# An antibody Fv against a cytochrome b5 heme-binding domain

Target, a cytochrome b5 heme-binding domain-containing protein from Protostomia (residues unprefixed): MASPRKVSFQELSKHASKDDLWLAIDGNVYDMTQYLSGHPGGLAMLKQAGKDATSNFKLVSAHCTVTKYIEDVLDRRFVGELNKEH

Starting Fv (heavy chain H:, light chain L:, each numbered sequentially): VH: QVQLQQSGPGLVKPSQTLSLTCGISGDSITSSFVTWNWLRQSPSRGLEWLGRTFYNSKWKNDYAVSMKSRITINPDTSRNQFSLQLNSVTPEDTAVYYCARSRLLDFLSPSRPFDVWGRGTLVTVSS VL: QSVLTQPPSASGTPGQRVTISCSGSSSNIGADFVNWYQQVPGKPPKLLIYYDDQRPSGVSDRFSGSKSGTSASLAISGLQSEDEADYYCEAFDTSLLEAVFGGGTKLTVL

A model of the two together, with the target as the first chain:
């Protein structure tokens, strides 16, 4: 019923550090900060910090685009929908 | 070509500390997208993951819940190696111990394919 | 007790196709990817299949993996005597937060 938060690309780009890390996947924005610190590939996430990581995510995931685990990880960290307007 | 060279004693007395070392060639212990793991294998318990160390702006460790009270894994960046210490061993700790690299291929998945293994070290815990 | 369940043994004759099953739960195989390892006696495990069905470089296309629900399967076609080994499945368990293994399947080539 309530519309999800709209996140501009400018706002997304402000969250581009290891201590404040957002990224977008398939038009959705996620706060991955806590997942980064516990994830062995946290430096890979840091390179995508504050960016749209859809292409990188799809290329790295060779077959199943979203497992149930990954779906839960993303759902718990959802911030809003990416608004591609300035 | 990445290779892992294990060393350490093969006989340990009960209540003592098991200590093993894994040297890394062809990769850096601080490389992105990898973790450095210890596993073991015994006839009674099969393959078990014991723990890992990895570098993500600082060193982090994860340990199996069953081992957490007795295990320490330490990186040594100057020697490009990592160690296993398992305290207070019993005969149930008799196993072949492996070091292994896990390479992250999907940056969201927790899956830990172990793509490079050491040769293994038989450690017998016996009086 | 292994967390993932495999038959303790399997067998086939040269040229045939053999499958090895791996049964888990919604917290492991049903939640994320399955990896498979081949272990020749006296050697360490070798990564054979990762992420359910991907082959590392240097692994024969006679090996294939699949998954349905909470079960996974390794298939070996064109069976050869060199395929005689132990085979292990492995997955991440979301309840334990650990890699968990099957008990292994000893494959005999008759």
């Amino acid at each position: 019923m309530a519309s999800p938060r709209k996140v501009s690309f400018q706002e997304l780009s402000k969250h581009a550090s290891k201590d404040d890390l957002w990224l977008a996947i398939d038009g959705n924005v996620y706060d991955m900060t806590q997942y980064l610190s516990g994830h062995p590939g946290g430096l890979a996430m840091l390179k995508q910090a504050g960016k749209d990581a859809t292409s990188n995510f799809k290329l790295v995931s060779a077959h199943c685009t979203v497992t149930k685990y990954i779906e839960d990880v993303l759902d718990r960290r959802f911030v809003g929908e990416l608004n591609k307007e300035h | 070509q990445v290779q892992l060279q294990q060393s350490g004693p093969g006989l340990v007395k009960p209540s003592q500390t098991l200590s093993l070392t894994c040297g890394i060639s062809g990769d850096s212990i601080t490389s992105s997208f990898v973790t450095w793991n210890w596993l073991r294998q015994s006839p009674s318990r099969g393959l078990e993951w014991l723990g890992r160390t990895f570098y993500n702006s600082k060193w982090k460790n994860d340990y199996a819940v069953s081992m957490k009270s007795r295990i320490t894994i330490n990186p040594d960046t100057s020697r490009n190696q990592f160690s296993l210490q398992l305290n207070s061993v019993t005969p149930e700790d008799t196993a072949v111990y492996y070091c292994a690299r896990s390479r992250l291929l999907d940056f969201l998945s927790p899956s830990r394919p172990f793509d490079v293994w050491g040769r293994g070290t038989l450690v017998t815990v016996s009086s | 007790q292994s967390v993932l369940t495999q038959p303790p043994s399997a067998s086939g004759t040269p040229g045939q196709r053999v499958t090895i099953s791996c049964s888990g739960s919604s917290s492991n195989i049903g939640a994320d990817f399955v990896n498979w390892y081949q272990q020749v006696p006296g050697k360490p495990p070798k990564l054979l299949i990762y992420y359910d069905d991907q082959r590392p470089s240097g692994v024969s296309d006679r090996f294939s993996g699949s998954k349905s629900g909470t079960s996974a399967s390794l298939a070996i076609s064109g069976l050869q005597s060199e395929d005689e080994a132990d085979y292990y499945c492995e997955a991440f368990d979301t309840s334990l937060l650990e890699a968990v293994f099957g008990g292994g399947t000893k494959l005999t080539v008759l």

All structures and outcomes here are model predictions, and none comes from an experiment.

## CDR-H2 and CDR-H3

Q: In step 1, are H:Phe54→Val, H:Leu104→Ile and H:Pro110→Gly together an improvement over the starting design?

A: No, predicted binding is about on par. Originally, H:Phe54 in CDR-H2 rests on His39 and Pro40, while in CDR-H3, H:Leu104 grazes His39 and H:Pro110 lies against Tyr69. The variant docks differently: H:Val54 meets Thr65, H:Ile104 brushes it, and H:Gly110 skims Val60. The starting design remains the incumbent, the best so far.

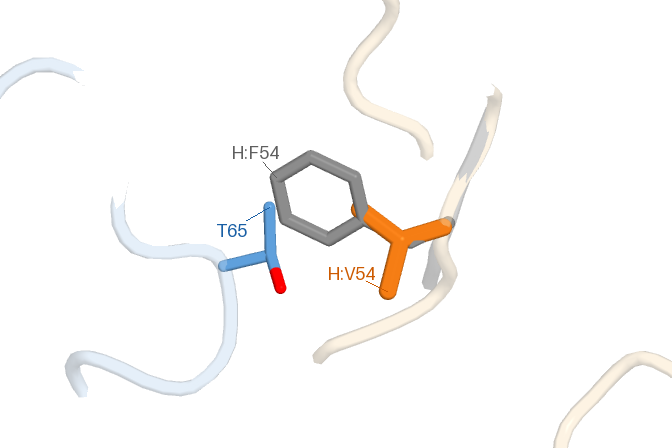
H:Phe54→Val near Thr65, with the old binder laid onto the new pose (old side chain gray, new orange, target residues blue). The close-ups each come from a single predicted structure, whose polar contacts are dashed; some don't hold up in repeat predictions, and the text doesn't count them.

Q: In step 2, do H:Lys60→Val, H:Phe107→Asn and L:Phe92→Trp reduce affinity?

A: Yes, predicted affinity falls, and the variant cannot be placed reliably. In the incumbent, H:Lys60 hydrogen-bonds to the Ser37 backbone, H:Phe107 nestles against Met45, Asn56 and Phe57, and L:Phe92 in CDR-L3 meets Tyr69. Valine cannot make that side-chain bond, and polar asparagine may suit the largely greasy site poorly, but the effects cannot be separated.

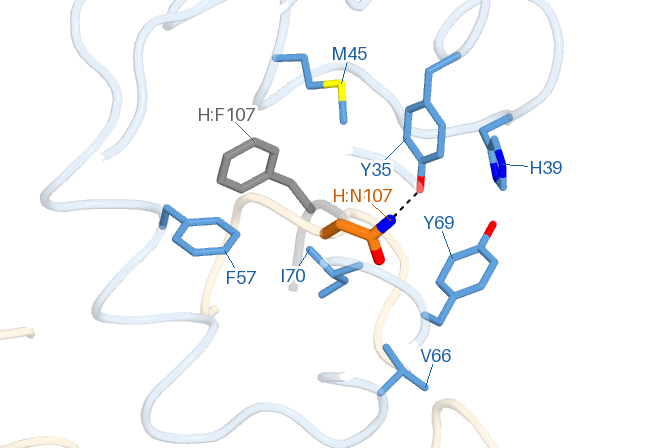
H:Phe107→Asn among target residues including His39, Met45 and Phe57.

Q: In step 3, do H:Leu105→Val, H:Phe107→Leu and H:Leu108→Tyr improve complementarity?

A: No, modelled binding worsens, with no dependable pose. H:Leu105 only grazes Val60 in the incumbent, but H:Leu108 sits against Phe57, Ile70 and Leu74, its backbone hydrogen-bonded to Tyr35. Shrinking H:Phe107 while enlarging its neighbor could spoil the fit to this hydrophobic patch.

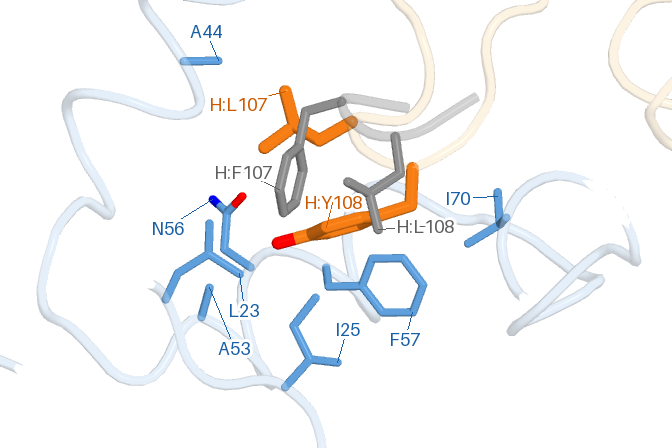
H:Leu108→Tyr and H:Phe107→Leu laid onto the earlier pose, near Leu23, Phe57 and Ile70.

## The loops around CDR-H3

Q: In step 4, is H:Val34→Thr an improvement over the incumbent?

A: No, it is predicted to be about level. This CDR-H1 valine just reaches Pro40, and the similarly sized, more polar threonine has no lasting target contact. The pose shifts, which so slight a contact does not explain.

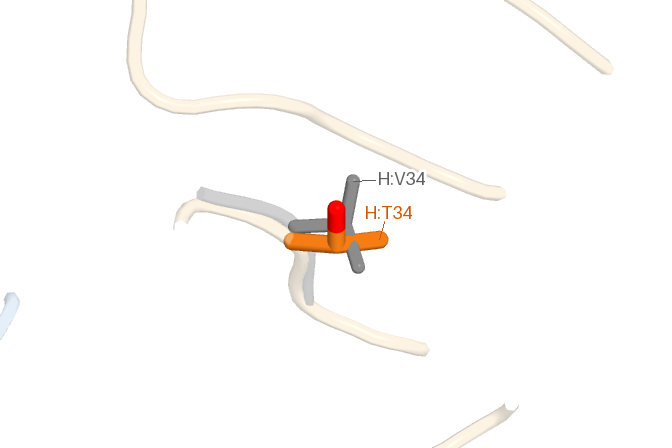
H:Val34→Thr, with the old binder laid onto the new pose and no target residue close enough to draw.

Q: In step 5, does L:Gln54→Glu reduce affinity?

A: No, computed affinity seems steady. The CDR-L2 glutamine leans on His63 and hydrogen-bonds to it, whereas the glutamate brushes Pro40 in a different pose. With the whole binder repositioned, the tie says little about that bond's worth.

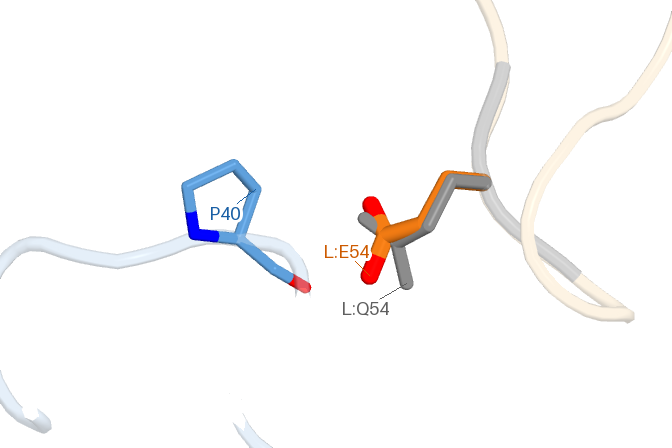
L:Gln54→Glu near Pro40, with the old binder laid onto the new pose.

Q: In step 6, do H:Phe54→Tyr, H:Tyr55→Gln and H:Ser57→Val improve complementarity?

A: Yes, predicted binding improves, and this becomes the incumbent. H:Tyr54 keeps an aromatic ring against His39 and Pro40. Its CDR-H2 neighbors, previously without steady contacts, now both graze Leu43, and H:Gln55 also brushes Pro40. Elsewhere, H:Asp106 reaches Phe57 and H:Phe107 reaches Ala53, while L:Asp32 loses its hydrogen bond to Thr67. CDR-H3 may be better seated, though no single change can claim the credit.

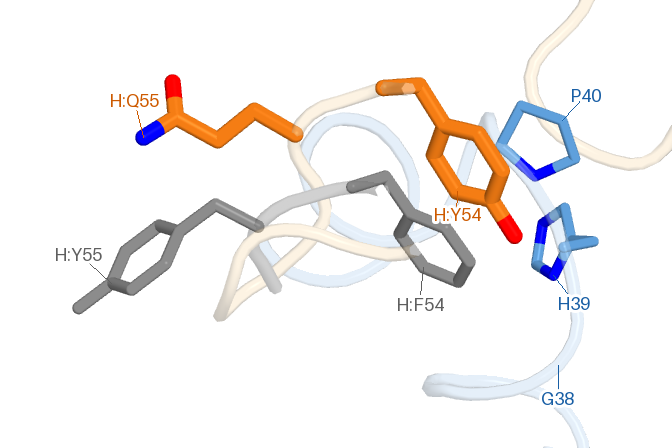
H:Phe54→Tyr and H:Tyr55→Gln beside Gly38, His39 and Pro40.

Q: In step 7, is L:Phe33→Gly an improvement over the incumbent?

A: No, it is a large predicted step backward, leaving the pose uncertain. The CDR-L1 ring lies against His63 and Thr67. Glycine removes that surface and probably loosens the loop as well.

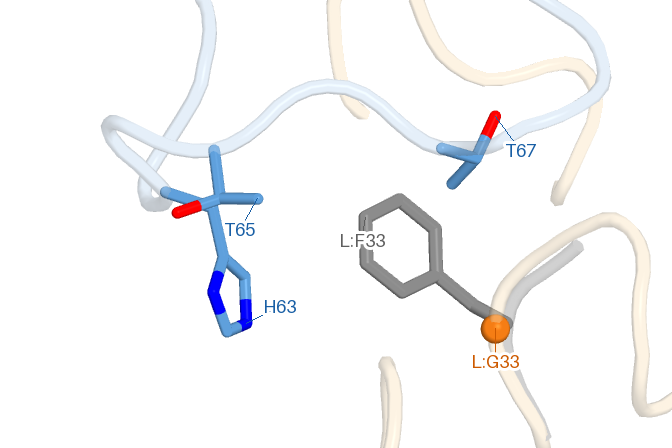
L:Phe33→Gly laid onto the earlier pose, near His63, Thr65 and Thr67.

## CDR-H3 and CDR-H1

Q: In step 8, does H:Phe107→Leu on its own reduce affinity?

A: Yes, predicted affinity drops, and no convincing pose emerges. The incumbent's ring fills a pocket formed by Ala44, Met45, Gln48, Ala53 and Phe57, while its backbone hydrogen-bonds to His39. Leucine is hydrophobic too, so its shorter, branched shape is the likelier problem. It may also have contributed in step 3.

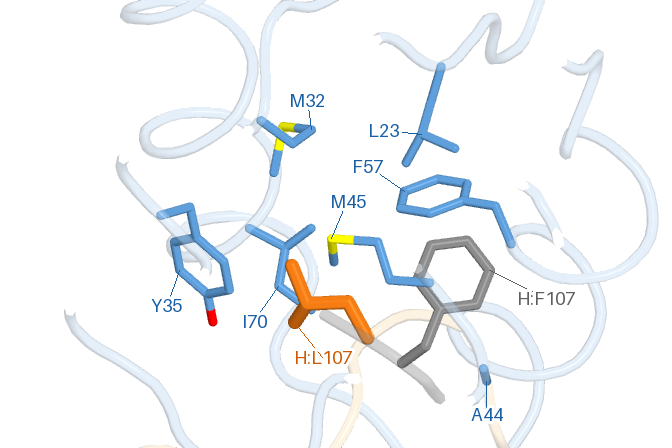
H:Phe107→Leu among target residues including Ala44, Met45 and Phe57.

Q: In step 9, does H:Leu105→Tyr improve complementarity?

A: No, modelled binding is essentially unchanged. A backbone-to-backbone hydrogen bond with Ser61 gives way to contact with Val60. L:Ala31 and L:Asp32 gain hydrogen bonds to Thr67, and L:Asp32 meets Tyr69. However, H:Tyr54 loses His39, H:Asp106 loses Ser61 and H:Phe107 loses Ala53. Gains and losses appear to cancel, and leucine stays.

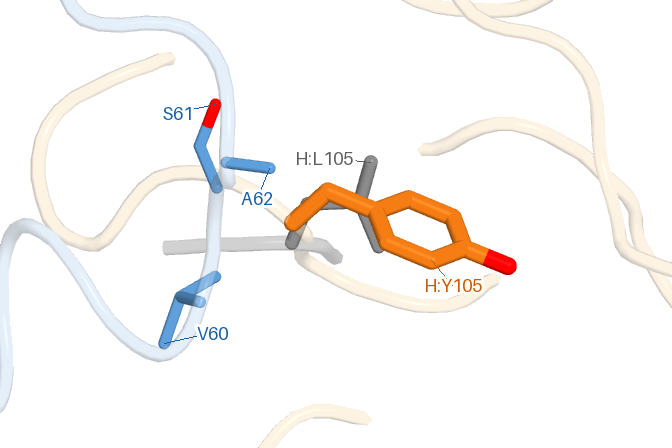
H:Leu105→Tyr beside Val60, Ser61 and Ala62.

Q: In step 10, are H:Phe33→Val and L:Gly30→Ser an improvement over the incumbent?

A: Yes, a predicted improvement, and both carry forward. The smaller valine gives up the CDR-H1 ring's contacts with Ala44 and Val60, while the CDR-L1 serine grazes Lys68 just as glycine did. L:Asp53 gains a hydrogen bond to His63. These contacts neither clearly explain the gain nor show which change produces it.

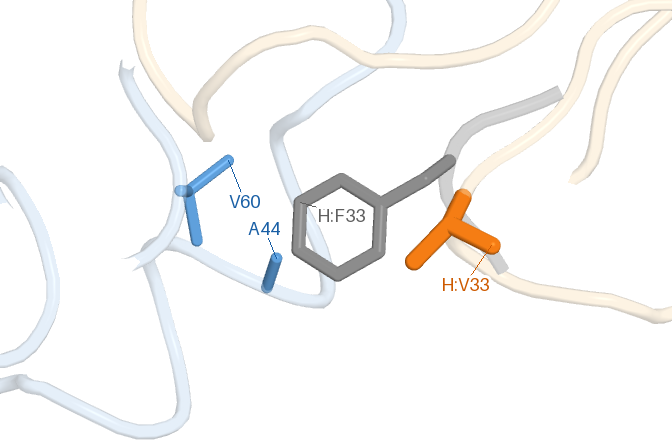
H:Phe33→Val near Ala44 and Val60.

Q: In step 11, does H:Arg112→Gly reduce affinity?

A: No, predicted affinity rises sharply, giving a new incumbent. The CDR-H3 arginine presses against Pro40, whereas glycine makes no steady contact, and H:Leu105 now settles on Val60. Removing a long, charged side chain beside a nonpolar proline may relieve crowding, or glycine may let the loop bend more favorably.

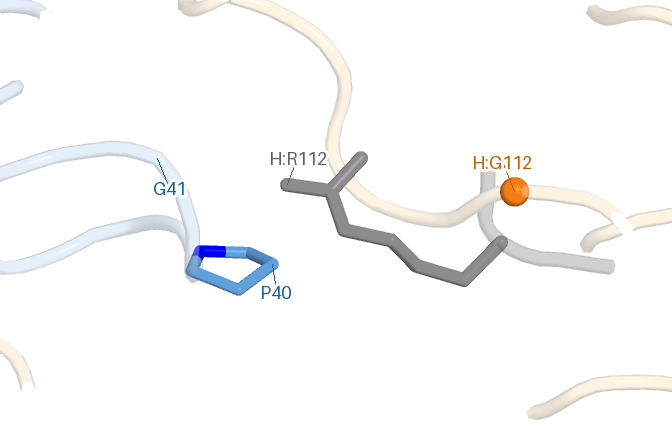
H:Arg112→Gly near Pro40 and Gly41.

Q: In step 12, does H:Ser32→Asp improve complementarity?

A: No, computed binding stays about the same, so serine remains. The CDR-H1 serine has no steady contact, while aspartate touches Leu43 and Ala44 and forms a salt bridge with Lys47. The cost of stripping water from the charges may offset their attraction.

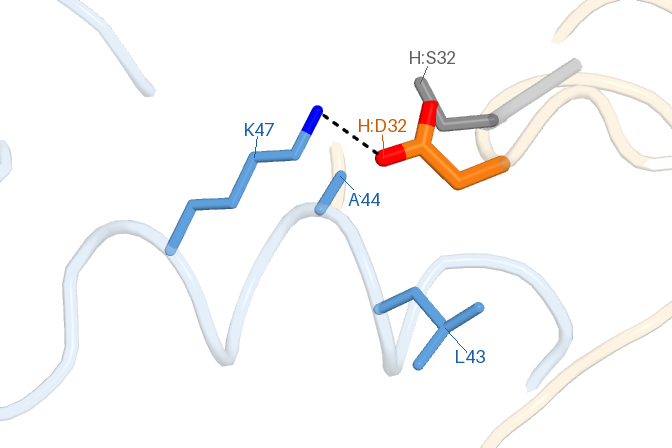
H:Ser32→Asp beside Leu43, Ala44 and Lys47.

Q: In step 13, is H:Phe107→Met an improvement over the incumbent?

A: No, the prediction puts it on par, and phenylalanine stays. Methionine retains Met45, Gln48, Ala53, Asn56, Phe57 and the backbone bond to His39, but loses Leu23 and Ala44. It adds a backbone-to-backbone hydrogen bond with Phe57, and H:Leu108 reaches Met32. Although leucine was tried in earlier designs, the contrast suggests that this pocket needs hydrophobic reach more than aromaticity.

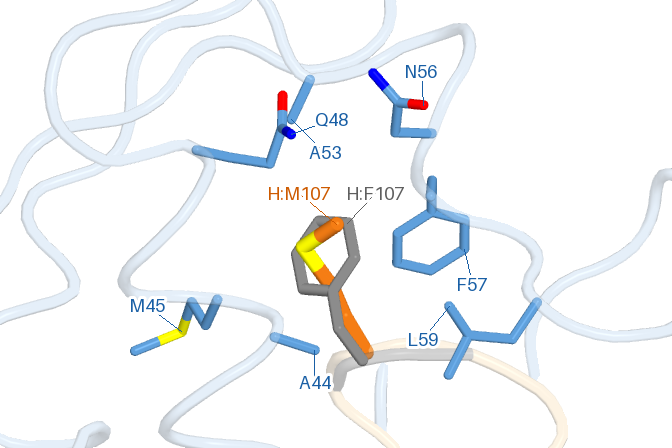
H:Phe107→Met among target residues including Met45, Ala53 and Phe57.

## The light chain and CDR-H3

Q: In step 14, does L:Asp32→Leu reduce affinity?

A: No, predicted affinity increases, and this becomes the incumbent. The CDR-L1 aspartate only skims Thr67, whereas leucine lies against Tyr69, whose ring plausibly prefers a nonpolar partner. L:Ser30 and the L:Ala31 backbone gain hydrogen bonds to Lys68, and L:Tyr51 picks up Thr67 as L:Phe33 releases it.

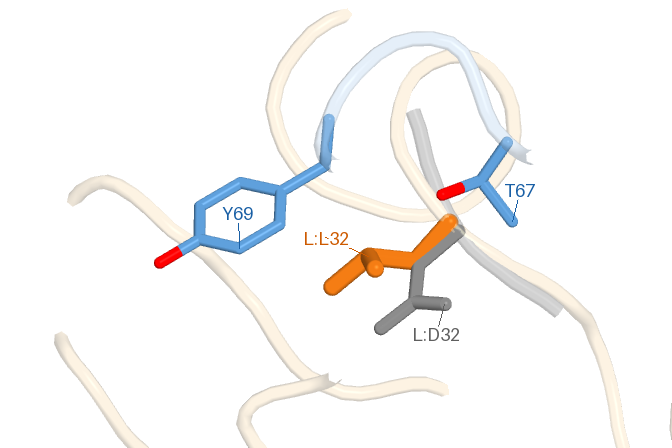
L:Asp32→Leu near Thr67 and Tyr69.

Q: In step 15, do H:Asp106→Gly, H:Leu108→Tyr and L:Tyr50→Leu improve complementarity?

A: No, modelled binding is far worse, and no trustworthy pose is found. In the incumbent, H:Asp106 touches Phe57, H:Leu108 fits among Tyr35, Phe57, Ile70 and Leu74, and the framework residue L:Tyr50 grazes Val60. Tyrosine at H:108 may be too bulky, as in step 3, but it is never tested alone.

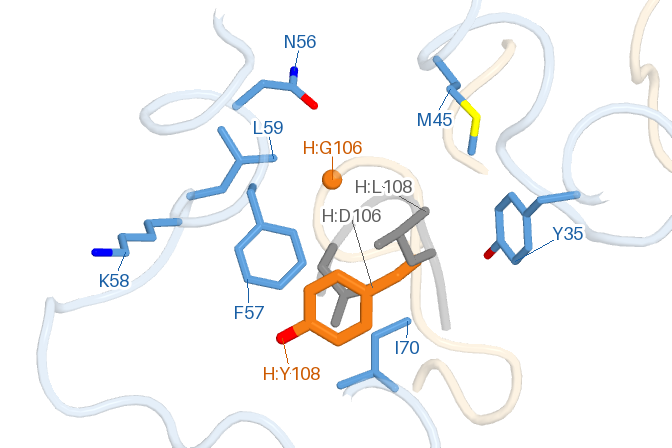
H:Leu108→Tyr and H:Asp106→Gly near Tyr35, Phe57 and Ile70.

## The whole interface

The best design comes from step 14 and is predicted to bind far better than the start, with a confidently modelled interface. It carries H:Phe33→Val, H:Phe54→Tyr, H:Tyr55→Gln, H:Ser57→Val, H:Arg112→Gly, L:Gly30→Ser and L:Asp32→Leu.

Its sequence: VH: QVQLQQSGPGLVKPSQTLSLTCGISGDSITSSVVTWNWLRQSPSRGLEWLGRTYQNVKWKNDYAVSMKSRITINPDTSRNQFSLQLNSVTPEDTAVYYCARSRLLDFLSPSGPFDVWGRGTLVTVSS VL: QSVLTQPPSASGTPGQRVTISCSGSSSNISALFVNWYQQVPGKPPKLLIYYDDQRPSGVSDRFSGSKSGTSASLAISGLQSEDEADYYCEAFDTSLLEAVFGGGTKLTVL

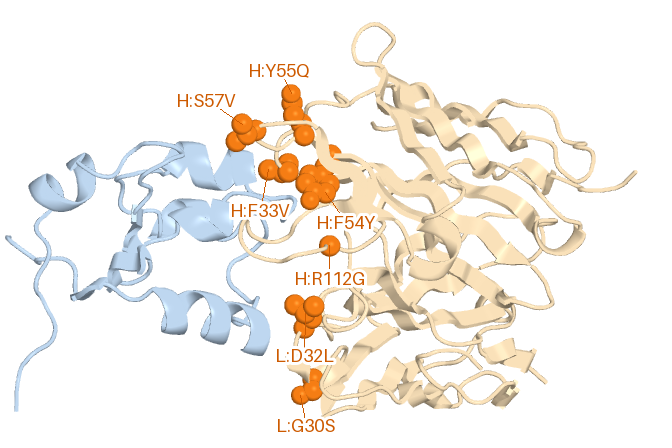
The final complex, with the target pale blue, the binder pale orange and side chains that differ from the start as orange spheres.

The predictions favor a hydrophobic CDR-H3 anchor: phenylalanine or methionine at H:107 in the pocket around Met45, Ala53 and Phe57, with H:Leu108 against Tyr35, Ile70 and Leu74. Backbone hydrogen bonds from these positions to His39 and Tyr35 support the fit. Around this anchor, the best design has an aromatic ring at H:54 on His39 and Pro40, glycine at H:112, nonpolar L:Leu32 on Tyr69, and L:Ser30 and L:Ala31 hydrogen-bonded to Lys68.

The predictions argue against leucine at H:107 and glycine at L:33, and favor replacing the charged H:Arg112 and L:Asp32. Asparagine at H:107 and tyrosine at H:108 are suspect, though tried only alongside other changes. Extra contacts alone are no guarantee, as the salt bridge to Lys47 brings no predicted gain.